Fitting an antibody to a Methanoplanus glutaredoxin

A protein surface that mixes acidic side chains, amides and hydrophobic patches poses a chemical problem. A binder must cover the nonpolar parts while supplying partners for the polar groups it takes away from water. Our example is a site spanning helices, strands and loops on a glutaredoxin from Methanoplanus. All structures and binding effects here, however plausible, are computed rather than measured.

The target sequence: MGENLNIVVYTLEICPNCEILKTFIKANGFEYSELDLSDPVNMTELRLNNVFVREAPVLQVGDTFLTSSEIFKEGSVNADTVLPLIKGD

The starting antibody Fv: VH: EVQLLESGGGVVQPGGSLRLSCAASGFRIRRRIMNWVRQAPGRGLEWVSAIRYAGASTYYADSVKGRFTISRDNSKNTLYLQMNSLRAEDTAVYYCAKFRRYFLHTPKDPWEPYWGQGTLVTVSS VL: DIVMTQSPLSLPVTPGEPASISCRSSQSSSDEPAPMYLDWYLQKPGQSPQLLIYLTSKRASGVPDRFSGSGSGTDFTLKISRVEAEDVGVYYCMQQYQQTVTFGQGTRLEIK

The two are predicted to dock like this:
Amino acid sequence: MGENLNIVVYTLEICPNCEILKTFIKANGFEYSELDLSDPVNMTELRLNNVFVREAPVLQVGDTFLTSSEIFKEGSVNADTVLPLIKGD
Amino acid sequence: EVQLLESGGGVVQPGGSLRLSCAASGFRIRRRIMNWVRQAPGRGLEWVSAIRYAGASTYYADSVKGRFTISRDNSKNTLYLQMNSLRAEDTAVYYCAKFRRYFLHTPKDPWEPYWGQGTLVTVSS
Amino acid sequence: DIVMTQSPLSLPVTPGEPASISCRSSQSSSDEPAPMYLDWYLQKPGQSPQLLIYLTSKRASGVPDRFSGSGSGTDFTLKISRVEAEDVGVYYCMQQYQQTVTFGQGTRLEIK
Repeated sequence: MGENLNIVVYTLEICPNCEILKTFIKANGFEYSELDLSDPVNMTELRLNNVFVREAPVLQVGDTFLTSSEIFKEGSVNADTVLPLIKGD
Repeated sequence: EVQLLESGGGVVQPGGSLRLSCAASGFRIRRRIMNWVRQAPGRGLEWVSAIRYAGASTYYADSVKGRFTISRDNSKNTLYLQMNSLRAEDTAVYYCAKFRRYFLHTPKDPWEPYWGQGTLVTVSS
Repeated sequence: DIVMTQSPLSLPVTPGEPASISCRSSQSSSDEPAPMYLDWYLQKPGQSPQLLIYLTSKRASGVPDRFSGSGSGTDFTLKISRVEAEDVGVYYCMQQYQQTVTFGQGTRLEIK
């Protein structure tokens, strides 16, 4: 049973923080898929998972969802929060 | 198997403080939204507080804002509720719970809700 | 916060008869839109609450098909087609589809 967690980044068309997060994930050796945050189907899925803000990015790792305020600290990715999740810890 | 075990309840005077603990097993609390729900004797259920995934965002019912603090210790897989400035109306059984989460388009998973057995807090002089 | 209002609060029922419980969510505000979905819980005497219905109409695992849920807009209903003695307890509607979680006041179902 691998730690093959599904990593999804929900983005908007113009999103500097989305690029920072995507770069961080790739730099740490992980793949991700990308979904449009403004798509009503994706917004519905996010609301069902307790994400009510429309600020990109949103990070999904398996069944766990982080908002931008949870992902970033002082303008950069909060590695202490994000790394254990994407590693499957 | 999933288990949630509350502790720390007791009798306390108005204005006093208590800290409740909820030891979790069978899952990692940092991967779930964790909740406290209370039930006064003979009364209905009242949601008290939640703490989100690893991001540590917290939410409170208006009745407890400023007085209660939810927290977690991921290394001990334990949820806490610090209750300060306690009032008679805070008398209740306090439950630790994780609720069912849903995906409209994802496969089914072990998202069953779990509630602890509760711990009684009595605020009386 | 969203307010969930249940009706009735007390529901005496003869075994074998149907029962219906309604739950209404408060209107959307600028900061808290009305919940799209609703869950139902049953708390039997001396027990922790157990989930009956989620996403308005889906039965939880092990829940008999005599329980059904429906709703649209702000109005939601739990129906029991034929009440049995084991159905005694307090029924709560609950929303968890907003930042906070809210329960209705509860409906006490009793056998007459």

HC and LC mark the binder's heavy and light chains, each numbered sequentially rather than by an antibody convention. Each mutant is built on, and compared with, the baseline, meaning the best design so far.

Per the model, HC R30I with HC R31Q probably boosts affinity greatly. In CDR-H1, R30 only grazes target P84 and D89, while I30 packs against P84, L85 and G88 and hydrogen-bonds through its backbone to T64. R31 bonds to the backbone of target D89, whereas Q31 lies against L5, V61 and G88 and bonds to the backbones of D63 and L85. The pose shifts, costing HC R52 its salt bridge to target E70. The loop seems better seated, though neither replacement can take sole credit. This mutant becomes the baseline.

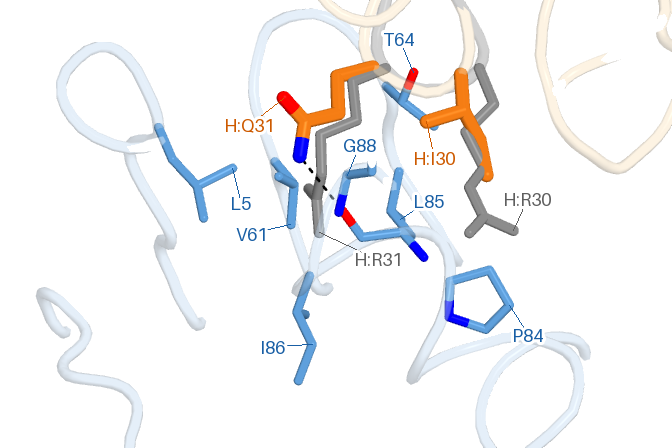
HC R30I and R31Q near target V61, T64, P84 and L85, with the old binder laid onto the new pose, old side chains gray, new ones orange and target residues blue. Throughout, dashed lines are the polar contacts of just the one model drawn; a bond that most other predictions lack is treated as absent in the text.

Carrying HC L104I and LC Q98V, the binder is predicted to attach about as firmly as the baseline. In CDR-H3, isoleucine keeps leucine's contact with target L48 and adds a backbone hydrogen bond to E45. In CDR-L3, valine turns a glancing contact with target N50 into a backbone bond and touches F52, but LC Q99 loses N50. Gains and losses may cancel, and the baseline stays.

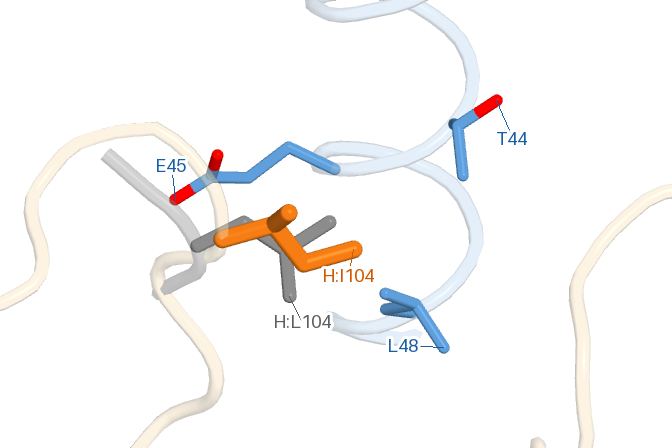
HC L104I beside target T44, E45 and L48.

With HC I30F and HC I33F, predicted affinity falls far below the baseline. No reliable pose emerges, so there are no new contacts to read. The isoleucines hold target T64 and D63 through backbone hydrogen bonds, and aromatic rings may be too bulky for so close an approach. Both replacements are dropped.

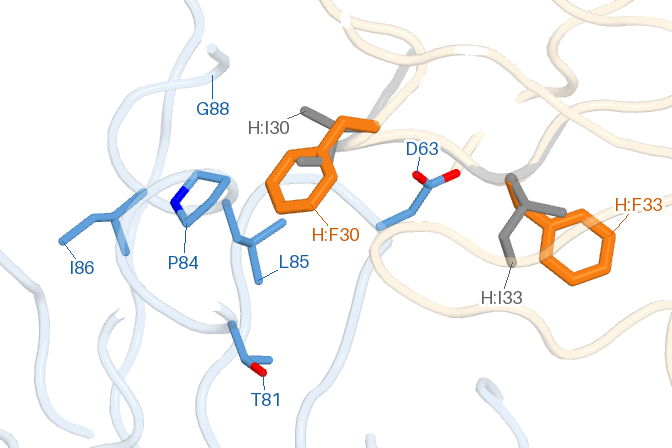
HC I30F and I33F, laid onto the earlier pose, near target D63, P84 and L85.

HC I30T with HC R52P makes a much worse predicted binder, again without a dependable pose. Threonine keeps isoleucine's branching but offers less hydrocarbon to target P84 and L85. Proline restricts the CDR-H2 backbone and removes the arginine that bonds to the backbone of target F65. Either could be responsible, and neither is kept.

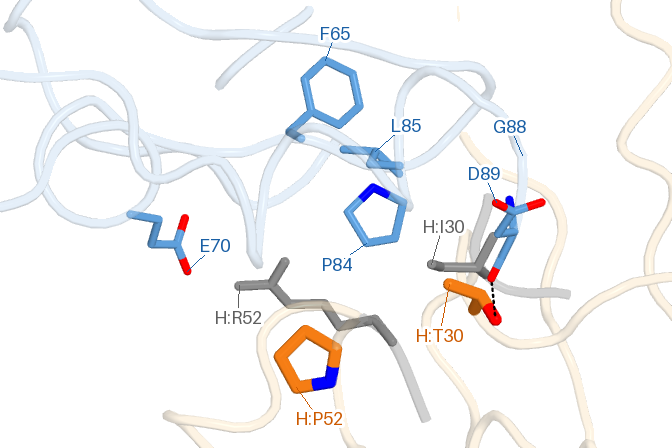
HC I30T and R52P with target F65, E70, P84 and L85.

In the model, HC I30P with HC Y102N seems to hurt binding badly, and the complex cannot be placed with confidence. Proline lacks a backbone NH and may distort the stretch bonded to target T64. Asparagine removes the CDR-H3 ring that rests on target L48. The baseline is unchanged.

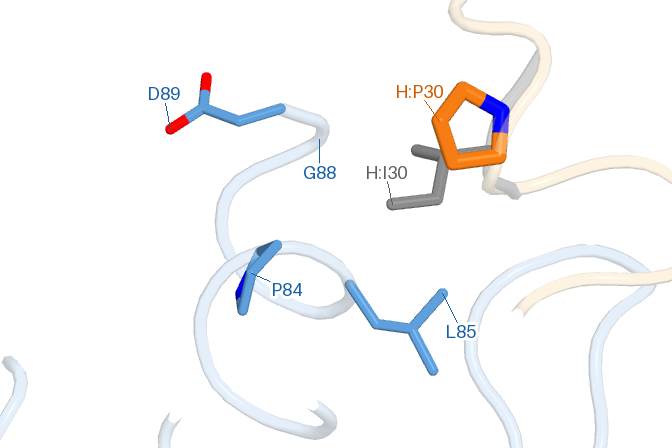
HC I30P beside target P84, L85, G88 and D89.

The model suggests that HC R28H with LC P33L raises affinity. Histidine preserves arginine's packing and hydrogen bond at target G88 and also reaches M1. In CDR-L1, proline barely meets target R47, while leucine packs against P40, and nearby LC D31 gains a salt bridge to R47. Releasing the proline may let that loop settle, but the replacements are not tested separately. Both join the baseline.

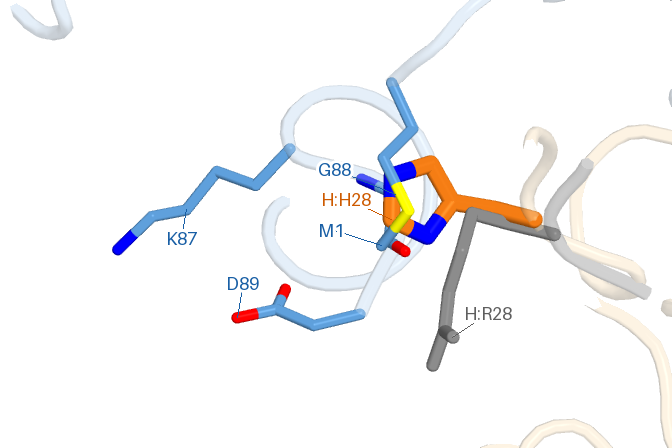
HC R28H near target M1, K87, G88 and D89.

Carrying HC R32Y, the binder is expected to hold the target more firmly. Arginine's salt bridge to target E3 gives way to tyrosine packing on G62 and D63, and HC Q31 gains a backbone hydrogen bond with T64. CDR-H3 adjusts too: HC L104 trades target V41 for L48, and HC R101 loses its bond to N49. A ring against this turn is apparently worth more than an ion pair that must compete with water. The tyrosine is carried forward.

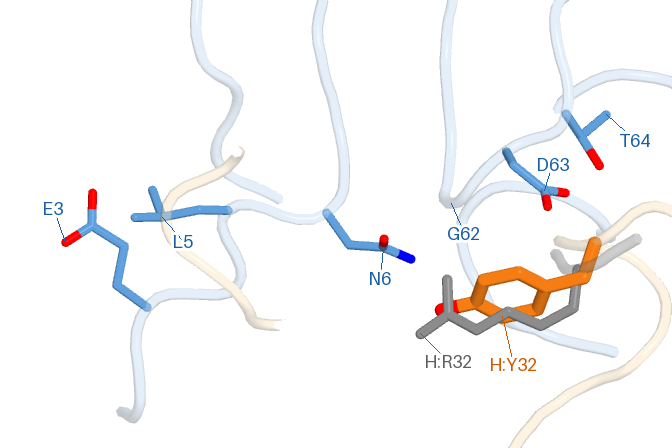
HC R32Y with target E3, G62, D63 and T64.

With HC I30M alone, computed affinity drops far below the baseline. Methionine keeps the backbone bond to target T64 and the packing on P84 and G88, but touches D89 in place of L85. HC R101 regains target N49, while HC F103 loses Q60. Since both side chains are hydrophobic, we infer that isoleucine's compact, branched shape matters here. Isoleucine stays.

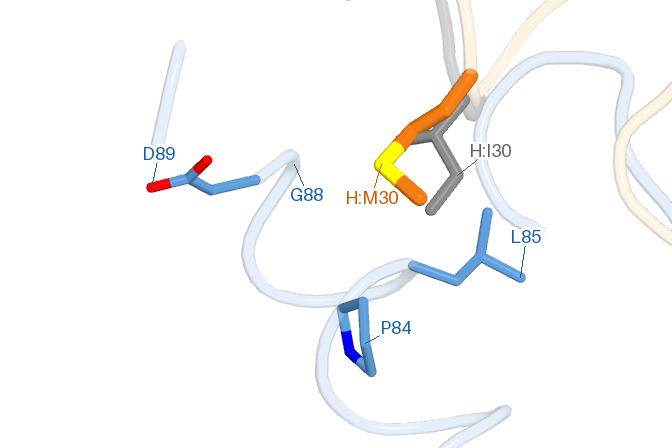
HC I30M beside target P84, L85, G88 and D89.

HC R52M gives what is probably a much worse binder, with no trustworthy pose predicted. In this baseline the arginine only brushes target F65, so its contacts do not explain the loss. Its charge might matter near target E70, or it might support the binder's own loops. The arginine is retained.

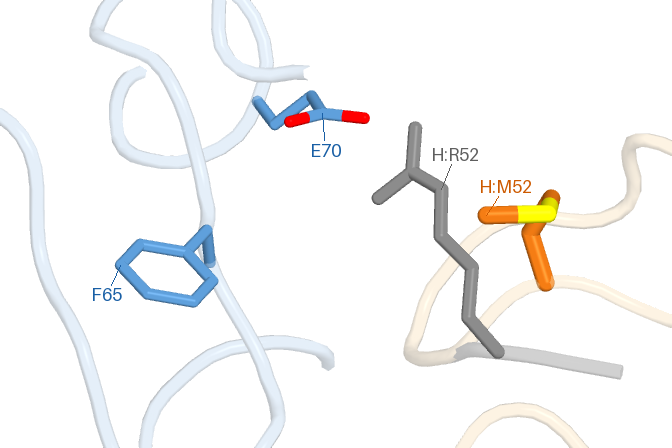
HC R52M near target F65 and E70.

Together, HC A54P, HC F103L and LC Q98G seem to help predicted binding. Proline packs on target L66 and E70, which alanine hardly reaches, though HC G55 loses its bond to E70. Leucine keeps phenylalanine's contact with target E45 and gives up Q60 and F65. Glycine forms a backbone bond to target N50, which glutamine only skims, and HC R101 gains bonds to N49 and the L48 backbone. Smaller side chains may let the loops draw closer. All three enter the baseline, their separate contributions unknown.

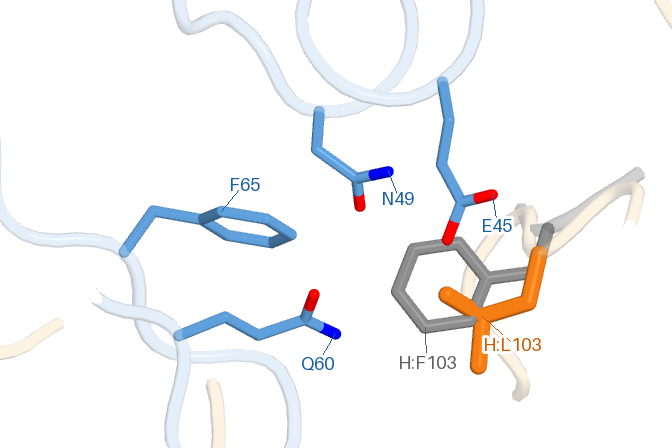
HC F103L with target E45, N49, Q60 and F65.

According to the model, HC I30S with HC P54L probably lowers affinity sharply, leaving no credible pose. Serine is small and polar, a poor cover for target P84 and L85. Leucine puts a larger, more mobile group where proline fits against target L66 and E70. The mutant is set aside.

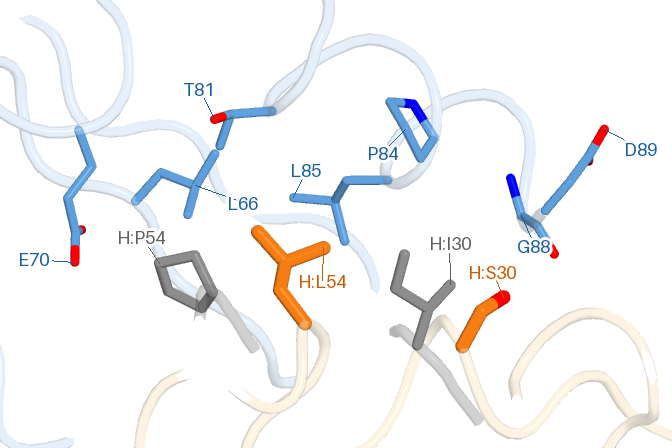
HC I30S and P54L, laid onto the earlier pose, near target L66, E70, P84 and L85.

Carrying HC I33S, HC Y53M and LC Q99E, the binder is predicted to attach far less firmly. Serine preserves the backbone bond to target D63, and glutamate hydrogen-bonds to N50 where glutamine packs. The clearest loss is in CDR-H2: tyrosine covers target T64, T81 and L85 and bonds to the T81 backbone, while methionine reaches only T64. HC R101 also loses its bond to target L48. The missing ring is a plausible but unproven cause, and the baseline stands.

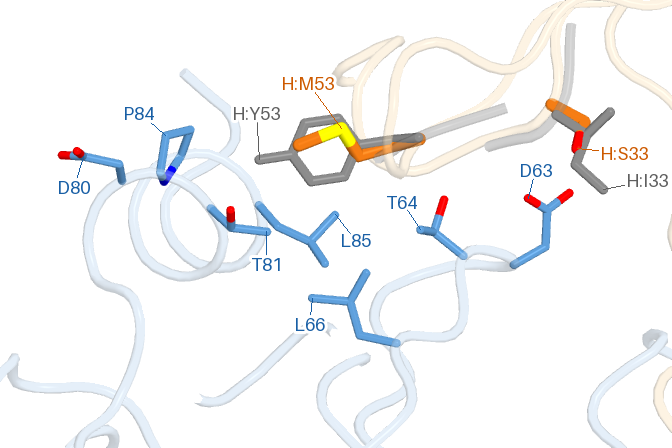
HC Y53M and I33S with target D63, T64, T81 and L85.

With HC I30E, HC Y53N and HC L103A, modelled affinity is greatly decreased. Glutamate leaves target T64, P84 and L85 for G88 and D89, bonding to the D89 backbone. Asparagine keeps only T64 of the tyrosine's partners, and alanine scarcely reaches target E45. HC Y32 and R101 lose their bonds to target T64 and L48, respectively. Uncovering L85 from both sides probably contributes, and none of these is adopted.

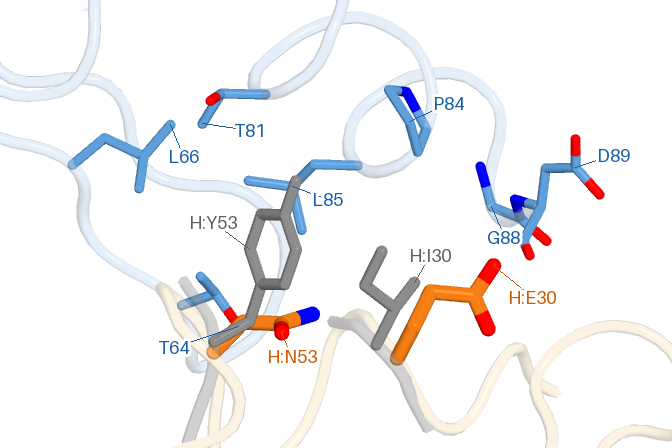
HC I30E and Y53N near target T64, T81, L85 and D89.

HC I30F with HC L104I yields a far poorer predicted binder. I104 reproduces leucine's contacts with target E45 and L48. F30 still covers target P84, L85 and G88 and adds D89, but its backbone bond to T64 is gone, as are the bonds from HC Y32 to T64 and HC Q31 to N6. Because L104I appears earlier in a neutral pair, suspicion falls on the ring, which may wedge CDR-H1 away from the strand. We keep the baseline.

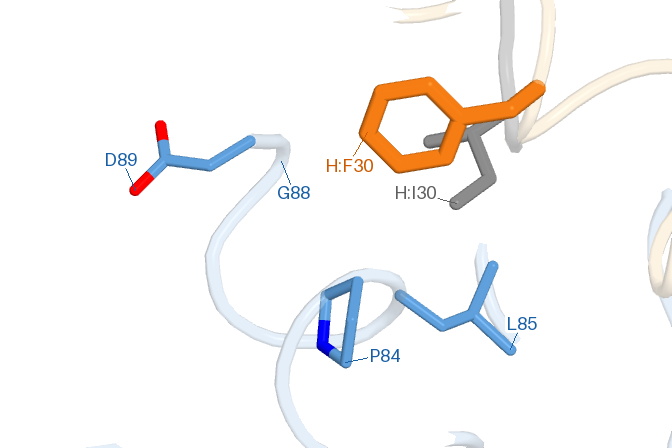
HC I30F beside target P84, L85, G88 and D89.

The combination of HC I30K, HC Y53N and HC L104E seems very harmful to modelled binding, and no convincing pose is found. Charges replace the hydrocarbon facing target L85 and L48, with the new glutamate close to acidic E45, and the tyrosine's cover of T81 is removed. The cost of burying charge is one possible explanation. The mutant is discarded.

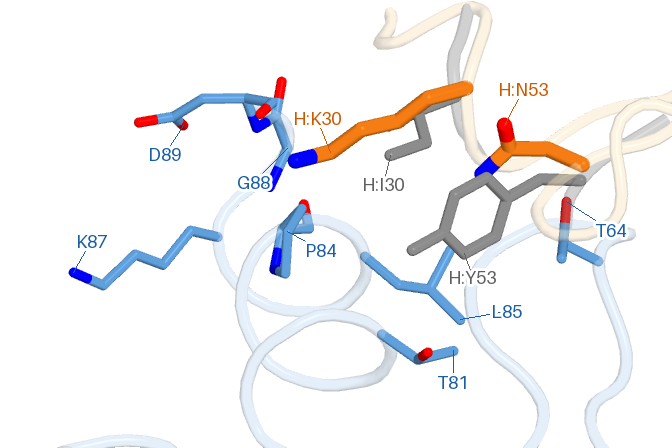
HC I30K and Y53N, laid onto the earlier pose, near target T64, T81, P84 and L85.

Per the model, HC Y32N, HC I33D and HC R101N together probably cut affinity steeply. The pose is too uncertain to interpret, but the old contacts offer a clue: all three positions touch target D63. The replacements remove a ring and a positive charge beside that acid and introduce a negative one. They also remove the arginine that bonds to target L48 and N49. The baseline remains.

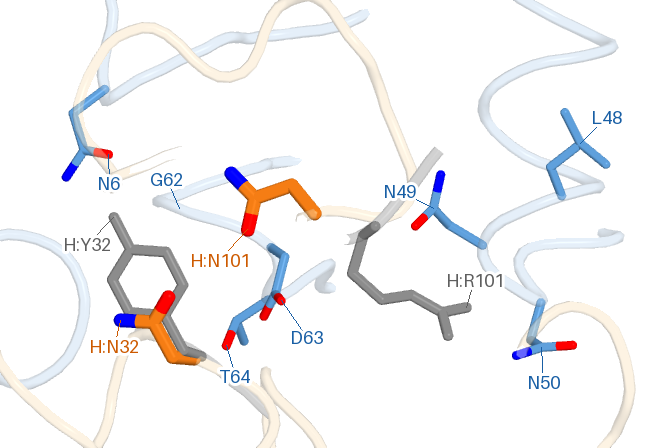
HC R101N and Y32N, laid onto the earlier pose, near target L48, N49, G62 and D63.

Carrying HC F99R and LC G98Q, the binder is expected to attach less firmly. Like phenylalanine, the arginine in CDR-H3 barely reaches target D63, so its charge finds no salt bridge. Restoring glutamine forfeits the backbone bond to target N50. HC Q31, R101 and W111 also lose contacts with target N6, L48 and G62, respectively. This fits a benefit from glycine without isolating it, and neither replacement is kept.

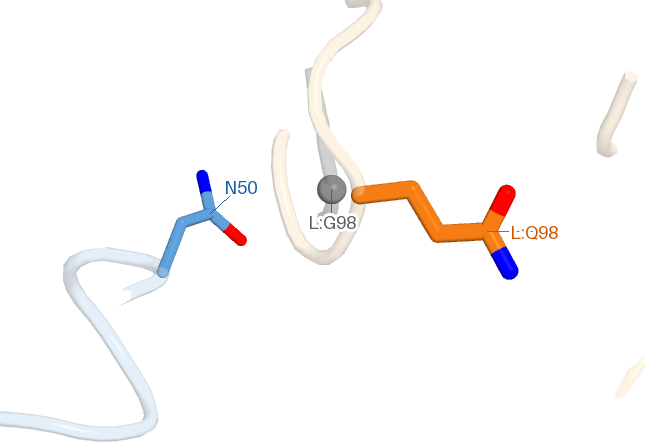
LC G98Q beside target N50.

The best design overall therefore carries HC R28H, R30I, R31Q, R32Y, A54P and F103L with LC P33L and Q98G. It is predicted to bind far better than the starting antibody, with a confidently modelled interface.

Its sequence: VH: EVQLLESGGGVVQPGGSLRLSCAASGFHIIQYIMNWVRQAPGRGLEWVSAIRYPGASTYYADSVKGRFTISRDNSKNTLYLQMNSLRAEDTAVYYCAKFRRYLLHTPKDPWEPYWGQGTLVTVSS VL: DIVMTQSPLSLPVTPGEPASISCRSSQSSSDELAPMYLDWYLQKPGQSPQLLIYLTSKRASGVPDRFSGSGSGTDFTLKISRVEAEDVGVYYCMQQYGQTVTFGQGTRLEIK

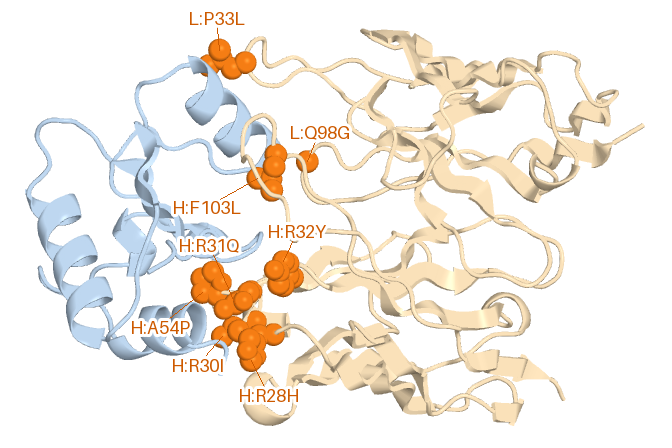
The whole final complex, with the target pale blue, the binder pale orange and side chains that differ from the start as orange spheres.

The predictions favor a CDR-H1 that lies close enough to share backbone hydrogen bonds with target D63 and T64. Isoleucine at HC 30 covers target P84, L85 and G88, glutamine at HC 31 bonds to N6 and the L85 backbone, and tyrosine at HC 32 rests on G62 and D63. Alongside, they favor tyrosine at HC 53 over target T81 and L85, proline at HC 54 against L66 and E70, and arginine at HC 52, although its role is unclear.

Around target E45 to N50, the favored design uses HC R101 for hydrogen bonds, HC Y102 and a leucine or isoleucine at HC 104 to cover L48, and leucine at HC 103 against E45. LC D31 pairs with target R47, and glycine at LC 98 approaches N50. Many of these preferences rest on grouped replacements, so they are less certain than the single tests at HC 30, 32 and 52.

The predictions argue against longer, bulkier or polar substitutes for HC I30, against removing HC R52 or the ring at HC 53, and more tentatively against new acids beside target D63 or E45. Above all, they favor side chains that cover the nonpolar patches while leaving the two backbones close enough to bond.